Side-chain swaps in a nanobody designed against a Limosilactobacillus DUF739 family protein

The starting design was a 115-residue nanobody (VHH) that rested all three of its binding loops, CDR1 to CDR3, on a patch of helices and adjoining loops in a DUF739 family protein from Limosilactobacillus.

Target sequence: MVYLIFNYDKLKDRMQQLRYNQVSLAKATNIERVTLNQKINNRIMFKQDEILSIANALDIGSDEIGVYFFTLVVKKR

Starting binder sequence: QLQLVESGGGLVQAGGSMRLSCAASRNVENYRMGWHRQAPGKQRELVAKIIRGLPSYADSVKGRFTISRDNTKNTVYLQMNSLKVEDTAVYYCAASRGVFKPWYWGQGTQVTVSS

A model of the two together, with the target as the first chain:
């Protein structure tokens, strides 16, 4: 089984810029609050429709989705 | 249906200032609002946008242009300072419900900067 861990620092920074916290983002995207927390903490994966809903709320264009949602954890050099 | 009406365009000397206004026909608090421009023979380009109070700008206008909104008047403004001849274009007000949703467009207002 392959385990993927993503770095969501850019997503968190974008949330702060737009004055979202996890509670208000969950409300704006109609994603359950607990589920959003688990996904941001790499406990479960985002669904495609959730990525699009969050991207819409945070004004993330389709060409930027990769850096916000698919940045793998960087290995130590 | 959302209607957008631009005003404030015209002729201005290089180095001058101009303020564009965009009146919306209904409440647009939940819309992302922006200004685009199209110079002759060029593609329409984003100049400025404002989303939940956060402005952003094209590199060519940073420090010279300021976008703002007055939700009580359903109006978005573009303050343009230190105008250059290359700022000559038709300026369009735009609104969208989301980044993957279509833009609603105004008819545009001509801005001409003379040297």
């Amino acid at each position: 089984m392959v385990y993927l861990i993503f770095n969501y620092d850019k997503l968190k920074d974008r949330m702060q810029q737009l004055r979202y916290n996890q509670v208000s983002l969950a409300k704006a995207t109609n994603i359950e609050r607990v589920t959003l927390n688990q996904k941001i903490n790499n406990r479960i994966m985002f669904k495609q429709d959730e990525i699009l809903s969050i991207a819409n709320a945070l004004d993330i264009g389709s060409d930027e989705i990769g850096v916000y949602f698919f940045t793998l954890v960087v290995k130590k050099r | 249906q959302l209607q957008l009406v631009e005003s404030g365009g015209g002729l201005v000397q290089a180095g001058g200032s101009m303020r564009l206004s965009c009146a919306a026909s209904r409440n647009v608090e939940n819309y992302r609002m922006g200004w685009h421009r199209q110079a002759p023979g060029k593609q329409r380009e984003l100049v400025a946008k404002i989303i939940r109070g956060l402005p952003s700008y094209a590199d060519s206008v940073k420090g010279r242009f300021t976008i703002s909104r007055d939700n009580t008047k359903n109006t978005v403004y573009l303050q343009m300072n230190s105008l250059k001849v290359e700022d000559t274009a038709v300026y369009y007000c735009a609104a969208s419900r989301g980044v993957f949703k279509p833009w609603y467009w105004g008819q545009g207002t001509q801005v001409t900067v003379s040297s």

Numbering is sequential along each chain and follows no antibody scheme. All structures were computed rather than measured, as was each swap's effect on binding.

Target Asp59 lay at the centre of the site, forming salt bridges with binder Arg32 in CDR1 and Lys49 in CDR2. Arg32 also hydrogen-bonded to the backbone of target Asn56. Further along CDR2, Ile51 lay against target Leu18 and Asp59, while binder Arg52 and Leu54 met the target stretch from Gln17 to Tyr20. In CDR3, Val99 touched target Asn56, Asp59 and Ile60, and binder Phe100 rested on the neighbouring helices.

Step 1 put glutamate in place of binder Phe100, and the predicted binding outlook was negative. The aromatic ring had lain against target Leu52, Ala55 and Ser62, whereas the variant could not be placed reliably. A charged carboxylate probably suited this largely nonpolar patch poorly.

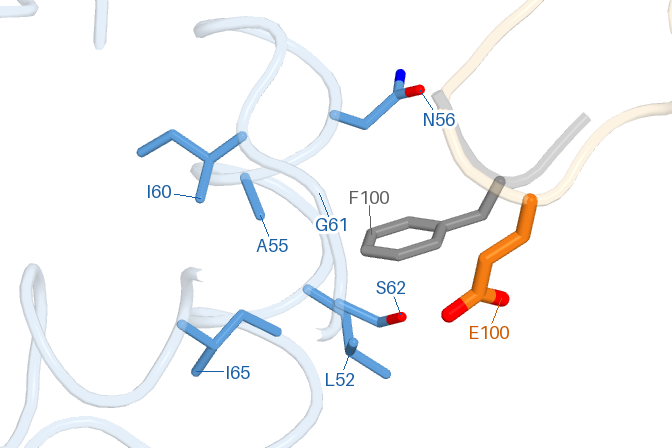
Glutamate in place of binder Phe100 near target Leu52, Ala55 and Ser62, with the old side chain gray, the new one orange and target residues blue. The close-ups each come from a single predicted structure, whose polar contacts are dashed; only those that persist from model to model count as bonds in the text.

Step 2 placed tyrosine at the site of binder Arg52, and computed affinity decreased relative to the best design so far. Arginine had hydrogen-bonded to the backbone of target Leu18 and leaned on Tyr20. The variant had no dependable pose, perhaps because a rigid ring could not present a donor to that backbone in the same way.

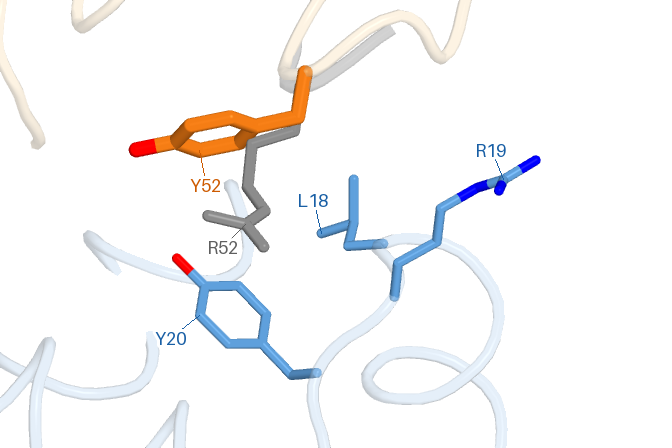
Tyrosine in place of binder Arg52, laid onto the earlier design's pose beside target Leu18, Arg19 and Tyr20.

Benchmarked against the best design so far, phenylalanine in place of binder Leu54 ranked lower for predicted binding in step 3. Leucine had fitted against target Gln17 and Leu18, but the variant's placement was uncertain. Both side chains are hydrophobic, so size or shape was the likelier problem.

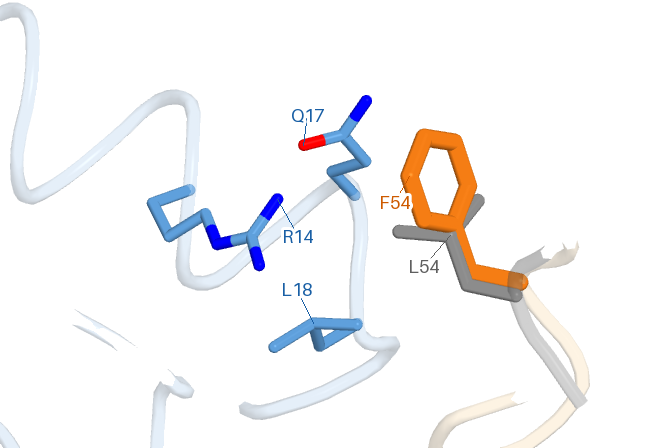
Phenylalanine in place of binder Leu54, near target Arg14, Gln17 and Leu18.

For step 4, threonine in place of binder Arg52, the modelled outlook was unfavourable. No clear binding arrangement emerged. Threonine can donate a hydrogen bond, but its short, branched side chain may have reached neither the backbone of target Leu18 nor Tyr20.

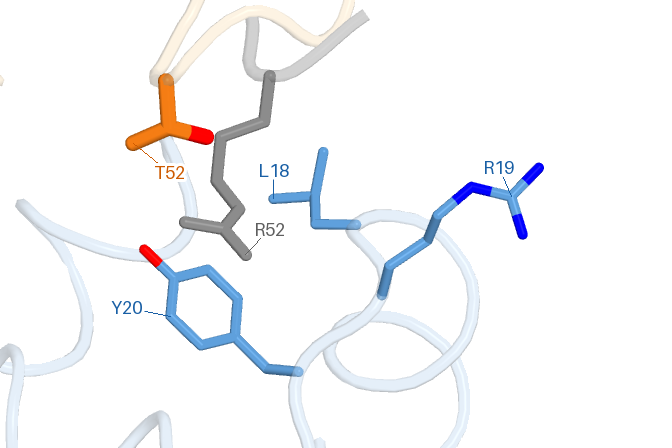
Threonine in place of binder Arg52, near target Leu18, Arg19 and Tyr20.

With glutamine in place of binder Arg52 in step 5, predicted affinity fell below that of the best design so far. Its contacts could not be assigned with confidence. A flexible polar side chain was apparently not enough to replace arginine against target Leu18 and Tyr20.

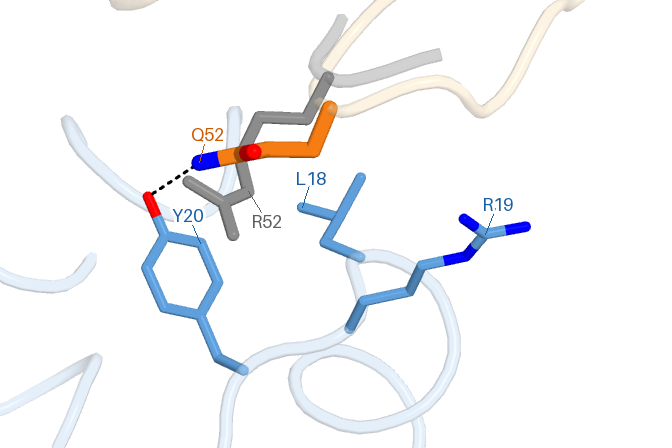
Glutamine in place of binder Arg52, beside target Leu18, Arg19 and Tyr20.

Step 6 combined asparagine in place of binder Ile51 with leucine in place of Gly98, and ranked below the best design so far for computed binding. Isoleucine had covered target Leu18 and Asp59, glycine in CDR3 had only grazed target Asn56, and the variant found no settled position. Lost hydrophobic contact or added bulk could have been responsible, but the swaps were not separated.

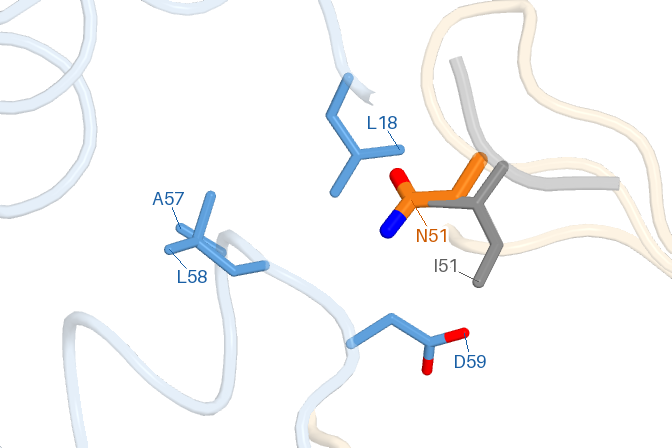
Asparagine in place of binder Ile51, near target Leu18, Ala57 and Asp59.

Step 7 put serine in place of binder Arg32 and arginine in place of Phe100, with a negative predicted outlook. The variant could not be positioned reliably. One swap removed a salt-bridge partner of target Asp59, and the other put a charge where a ring had met target Leu52 and Ala55. Either might have been costly.

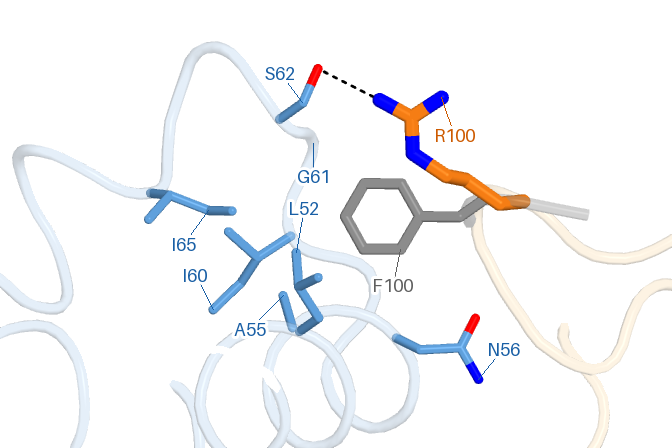
Arginine in place of binder Phe100, near target Leu52, Ala55 and Ser62.

Step 8 put serine in place of binder Val99, and computed affinity roughly matched the best design so far. Serine kept valine's main-chain hydrogen bond to target Asn56 and traded its packing for hydrogen bonds to target Asp59 and the Ile60 backbone. Meanwhile, binder Arg32 lost its salt bridge to Asp59. Gains and losses plausibly cancelled, and the swap was not kept.

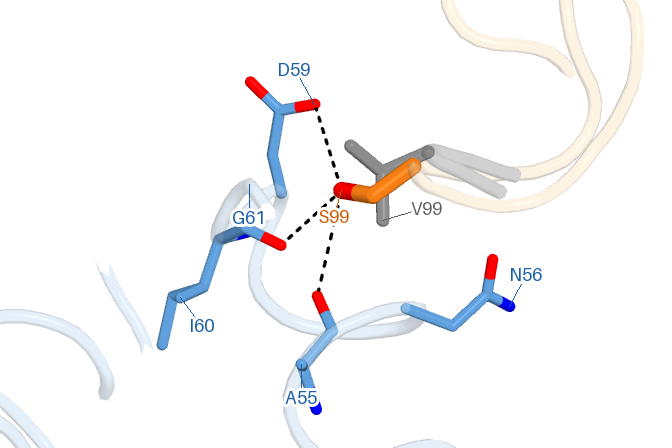
Serine in place of binder Val99, near target Asn56, Asp59 and Ile60.

Set against the best design so far, glutamine in place of binder Lys101 ranked about equally for predicted binding in step 9. Neither residue made lasting contact with the target from this CDR3 position, and lysine stayed.

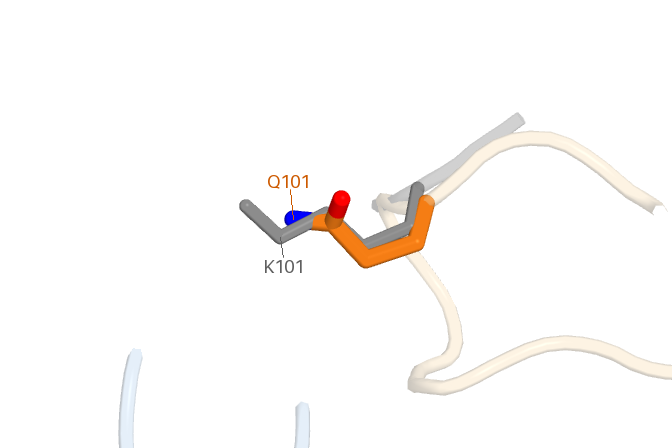
Glutamine in place of binder Lys101, with no target residue close enough to be drawn.

The computed outlook for step 10, phenylalanine in place of binder Arg52, was negative. The variant's pose was unresolved. A phenyl ring might in principle stack on target Tyr20, but it has no donor to replace arginine's hydrogen bond to the target backbone.

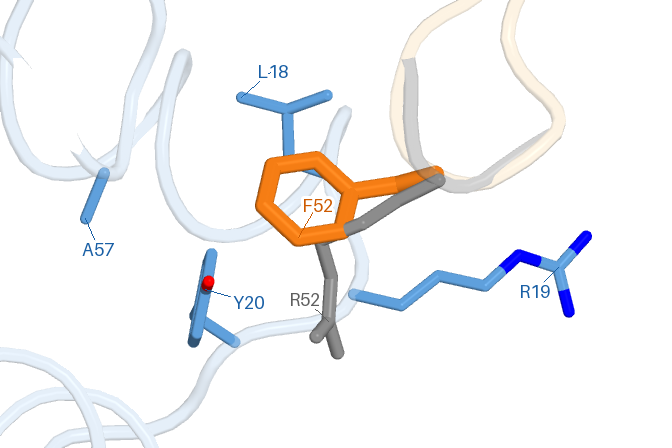
Phenylalanine in place of binder Arg52, laid onto the earlier design's pose near target Leu18, Arg19 and Tyr20.

Step 11 put tryptophan in place of binder Arg52, and expected affinity decreased relative to the best design so far. Again no trustworthy pose emerged. Tryptophan does carry a donor, but on a bulky ring that may have fitted poorly beside target Leu18 and Tyr20.

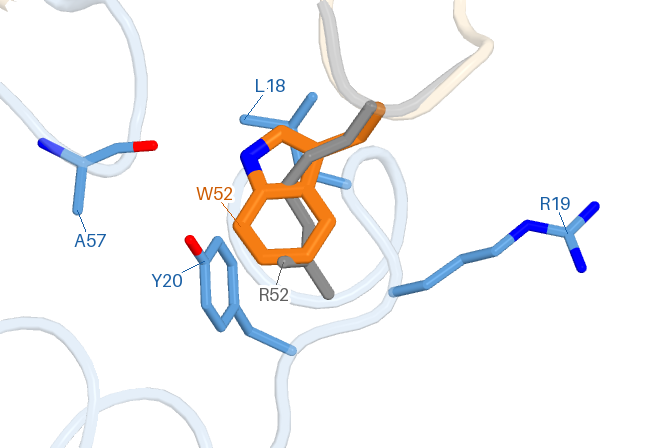
Tryptophan in place of binder Arg52, laid onto the earlier design's pose near target Leu18, Arg19 and Tyr20.

Benchmarked against the best design so far, asparagine in place of binder Lys101 ranked higher for predicted binding in step 12 and was kept. Where lysine had made no lasting contact, asparagine hydrogen-bonded to target Asn56, and the backbone of binder Phe100 gained a hydrogen bond to the same residue. Since glutamine had also removed the charge without benefit, the gain probably came from the placement of the shorter amide.

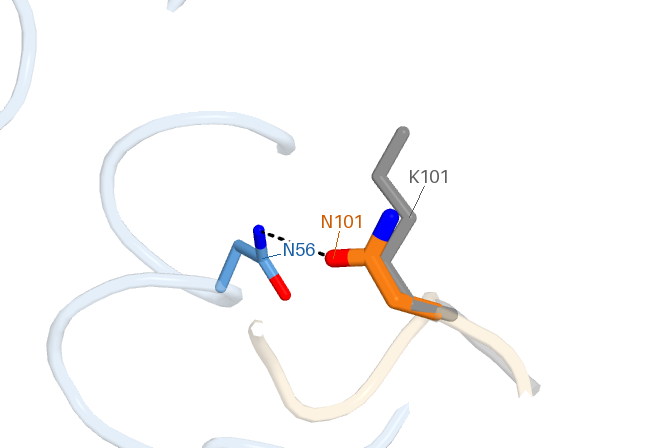
Asparagine in place of binder Lys101, beside target Asn56.

Step 13 put histidine in place of binder Arg32 and tyrosine in place of Gly53; the predicted outlook was positive, and both were carried forward. Histidine gave up the salt bridge to target Asp59 but lay against that residue and hydrogen-bonded to the backbone of target Ala57. Tyrosine rested on target Arg19, where glycine had offered no steady contact, and aromatic rings commonly pair well with arginine. Elsewhere, binder Val99 gained a backbone-to-backbone hydrogen bond with target Asn56, while binder Phe100 lost touch with target Leu52. Neither swap could be credited alone.

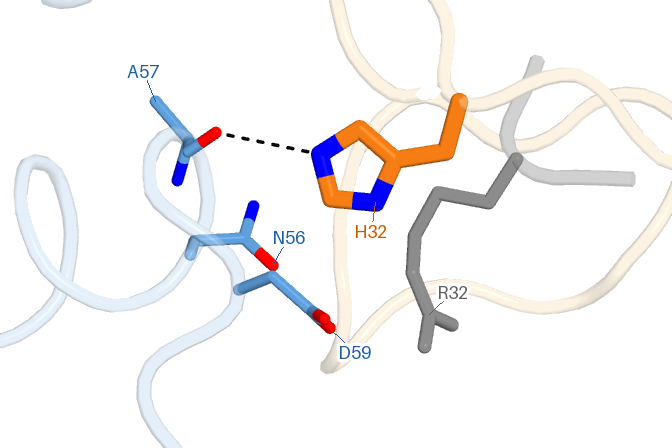
Histidine in place of binder Arg32, near target Asn56, Ala57 and Asp59.

With isoleucine in place of binder Arg52 and aspartate in place of Tyr53 in step 14, computed affinity fell far below that of the best design so far. Arg52 had by then been hydrogen-bonding to the backbones of target Leu18 and Arg19, with binder Tyr53 lying on Arg19. The variant had no reliable pose. Losing the side-chain donor, the ring or both may explain this, and a negative charge available to Arg19 did not rescue the pair.

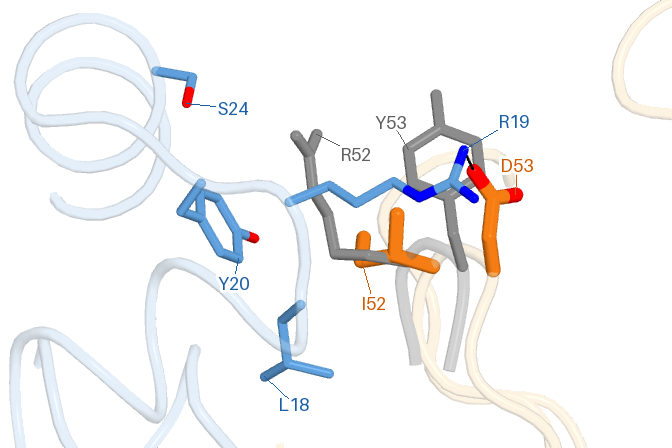
Isoleucine in place of binder Arg52 and aspartate in place of Tyr53, near target Leu18, Arg19 and Tyr20.

Compared with the best design so far, arginine in place of binder Val99 ranked higher for modelled binding in step 15 and was retained. It preserved valine's main-chain hydrogen bonds to target Asn56 and its packing there and on Asp59. It also reached target Ile60 and Gly61 and formed a salt bridge with Asp59, although binder Phe100 lost contact with Gly61. Unlike serine, arginine supplied both packing and a complementary charge, which may account for the difference.

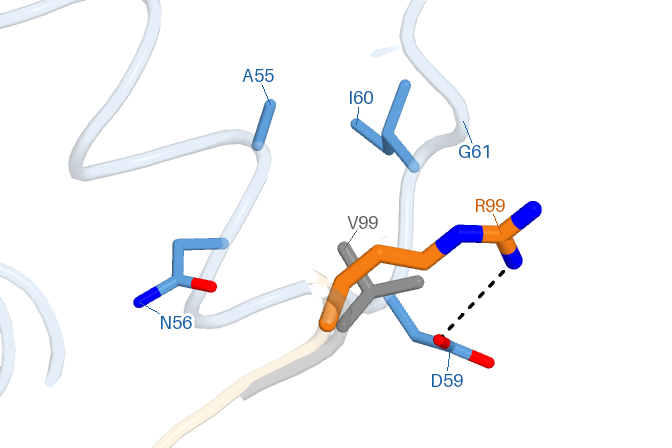
Arginine in place of binder Val99, near target Asn56, Asp59, Ile60 and Gly61.

Step 16 put asparagine in place of binder Arg52; the computed outlook was favourable, and the swap was kept. Asparagine maintained the hydrogen bonds to the backbones of target Leu18 and Arg19 and the contact with Tyr20, giving up the packing against Leu18. Binder Asn30 newly touched target Ala28. Hydrogen-bond geometry therefore seemed to matter more here than charge. The contacts did not explain why the similar glutamine had fared worse, though it had been tried in the starting design, without the later swaps.

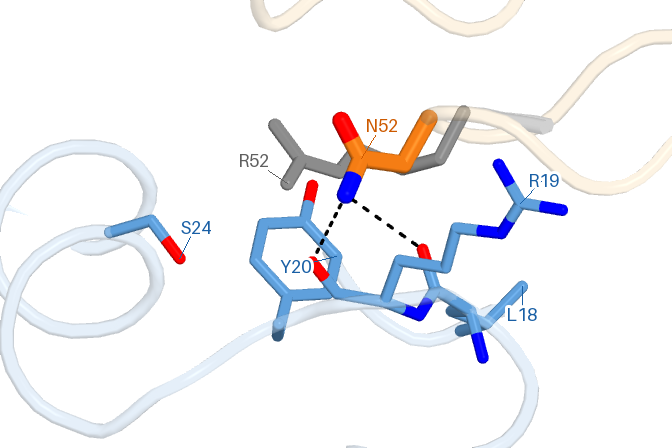
Asparagine in place of binder Arg52, near target Leu18, Arg19 and Tyr20.

Step 17 put arginine in place of binder His32 and valine in place of Ile51, and predicted affinity dropped far below that of the best design so far. Arginine regained the salt bridge to target Asp59 but lacked histidine's packing there and its hydrogen bonds to the backbones of target Asn56 and Ala57. Valine touched target Leu18 and Asp59 as isoleucine had, and binder Arg99 lost contact with target Gly61. The contacts pointed toward position 32, but a cost from the smaller valine could not be excluded.

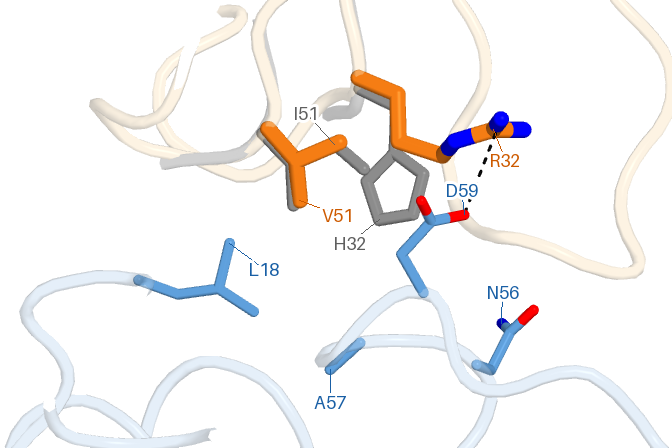
Valine in place of binder Ile51 and arginine in place of His32, near target Leu18, Asn56, Ala57 and Asp59.

The best design overall came from step 16 and carried His32, Asn52, Tyr53, Arg99 and Asn101. It ranked far above the start for predicted binding, and its interface was modelled with moderate confidence.

Final binder sequence: QLQLVESGGGLVQAGGSMRLSCAASRNVENYHMGWHRQAPGKQRELVAKIINYLPSYADSVKGRFTISRDNTKNTVYLQMNSLKVEDTAVYYCAASRGRFNPWYWGQGTQVTVSS

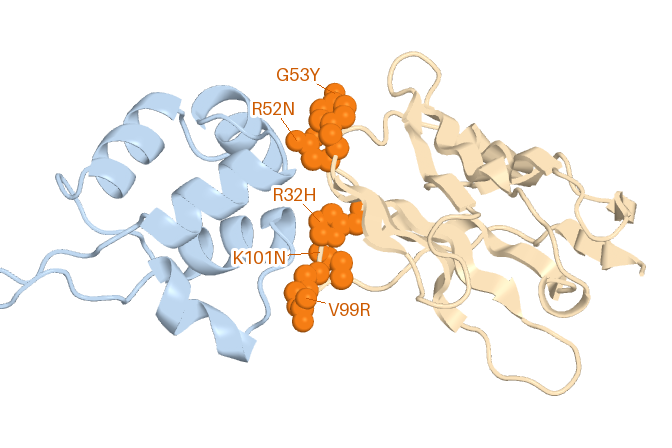
The whole final complex, with the target pale blue, the binder pale orange and the side chains that differ from the start as orange spheres.

Overall, the predictions favoured a binder that surrounded target Asp59 and hydrogen-bonded to Asn56 and the nearby backbone. This meant positive side chains at binder positions 49 and 99, a short amide at 101, and histidine at 32, the last supported only by paired swaps. Along target Gln17 to Tyr20, they favoured aliphatic side chains at binder positions 51 and 54, asparagine at 52 to engage the backbone, and tyrosine at 53, again on paired evidence. Binder Phe100 supplied a ring against target Ala55 and Ser62, and binder Glu29 formed a salt bridge with target Lys27, although neither Glu29 nor Lys49 was varied. The predictions argued against charge at binder position 100, a phenyl ring at 54, and aromatic or beta-branched side chains, as well as glutamine, at 52.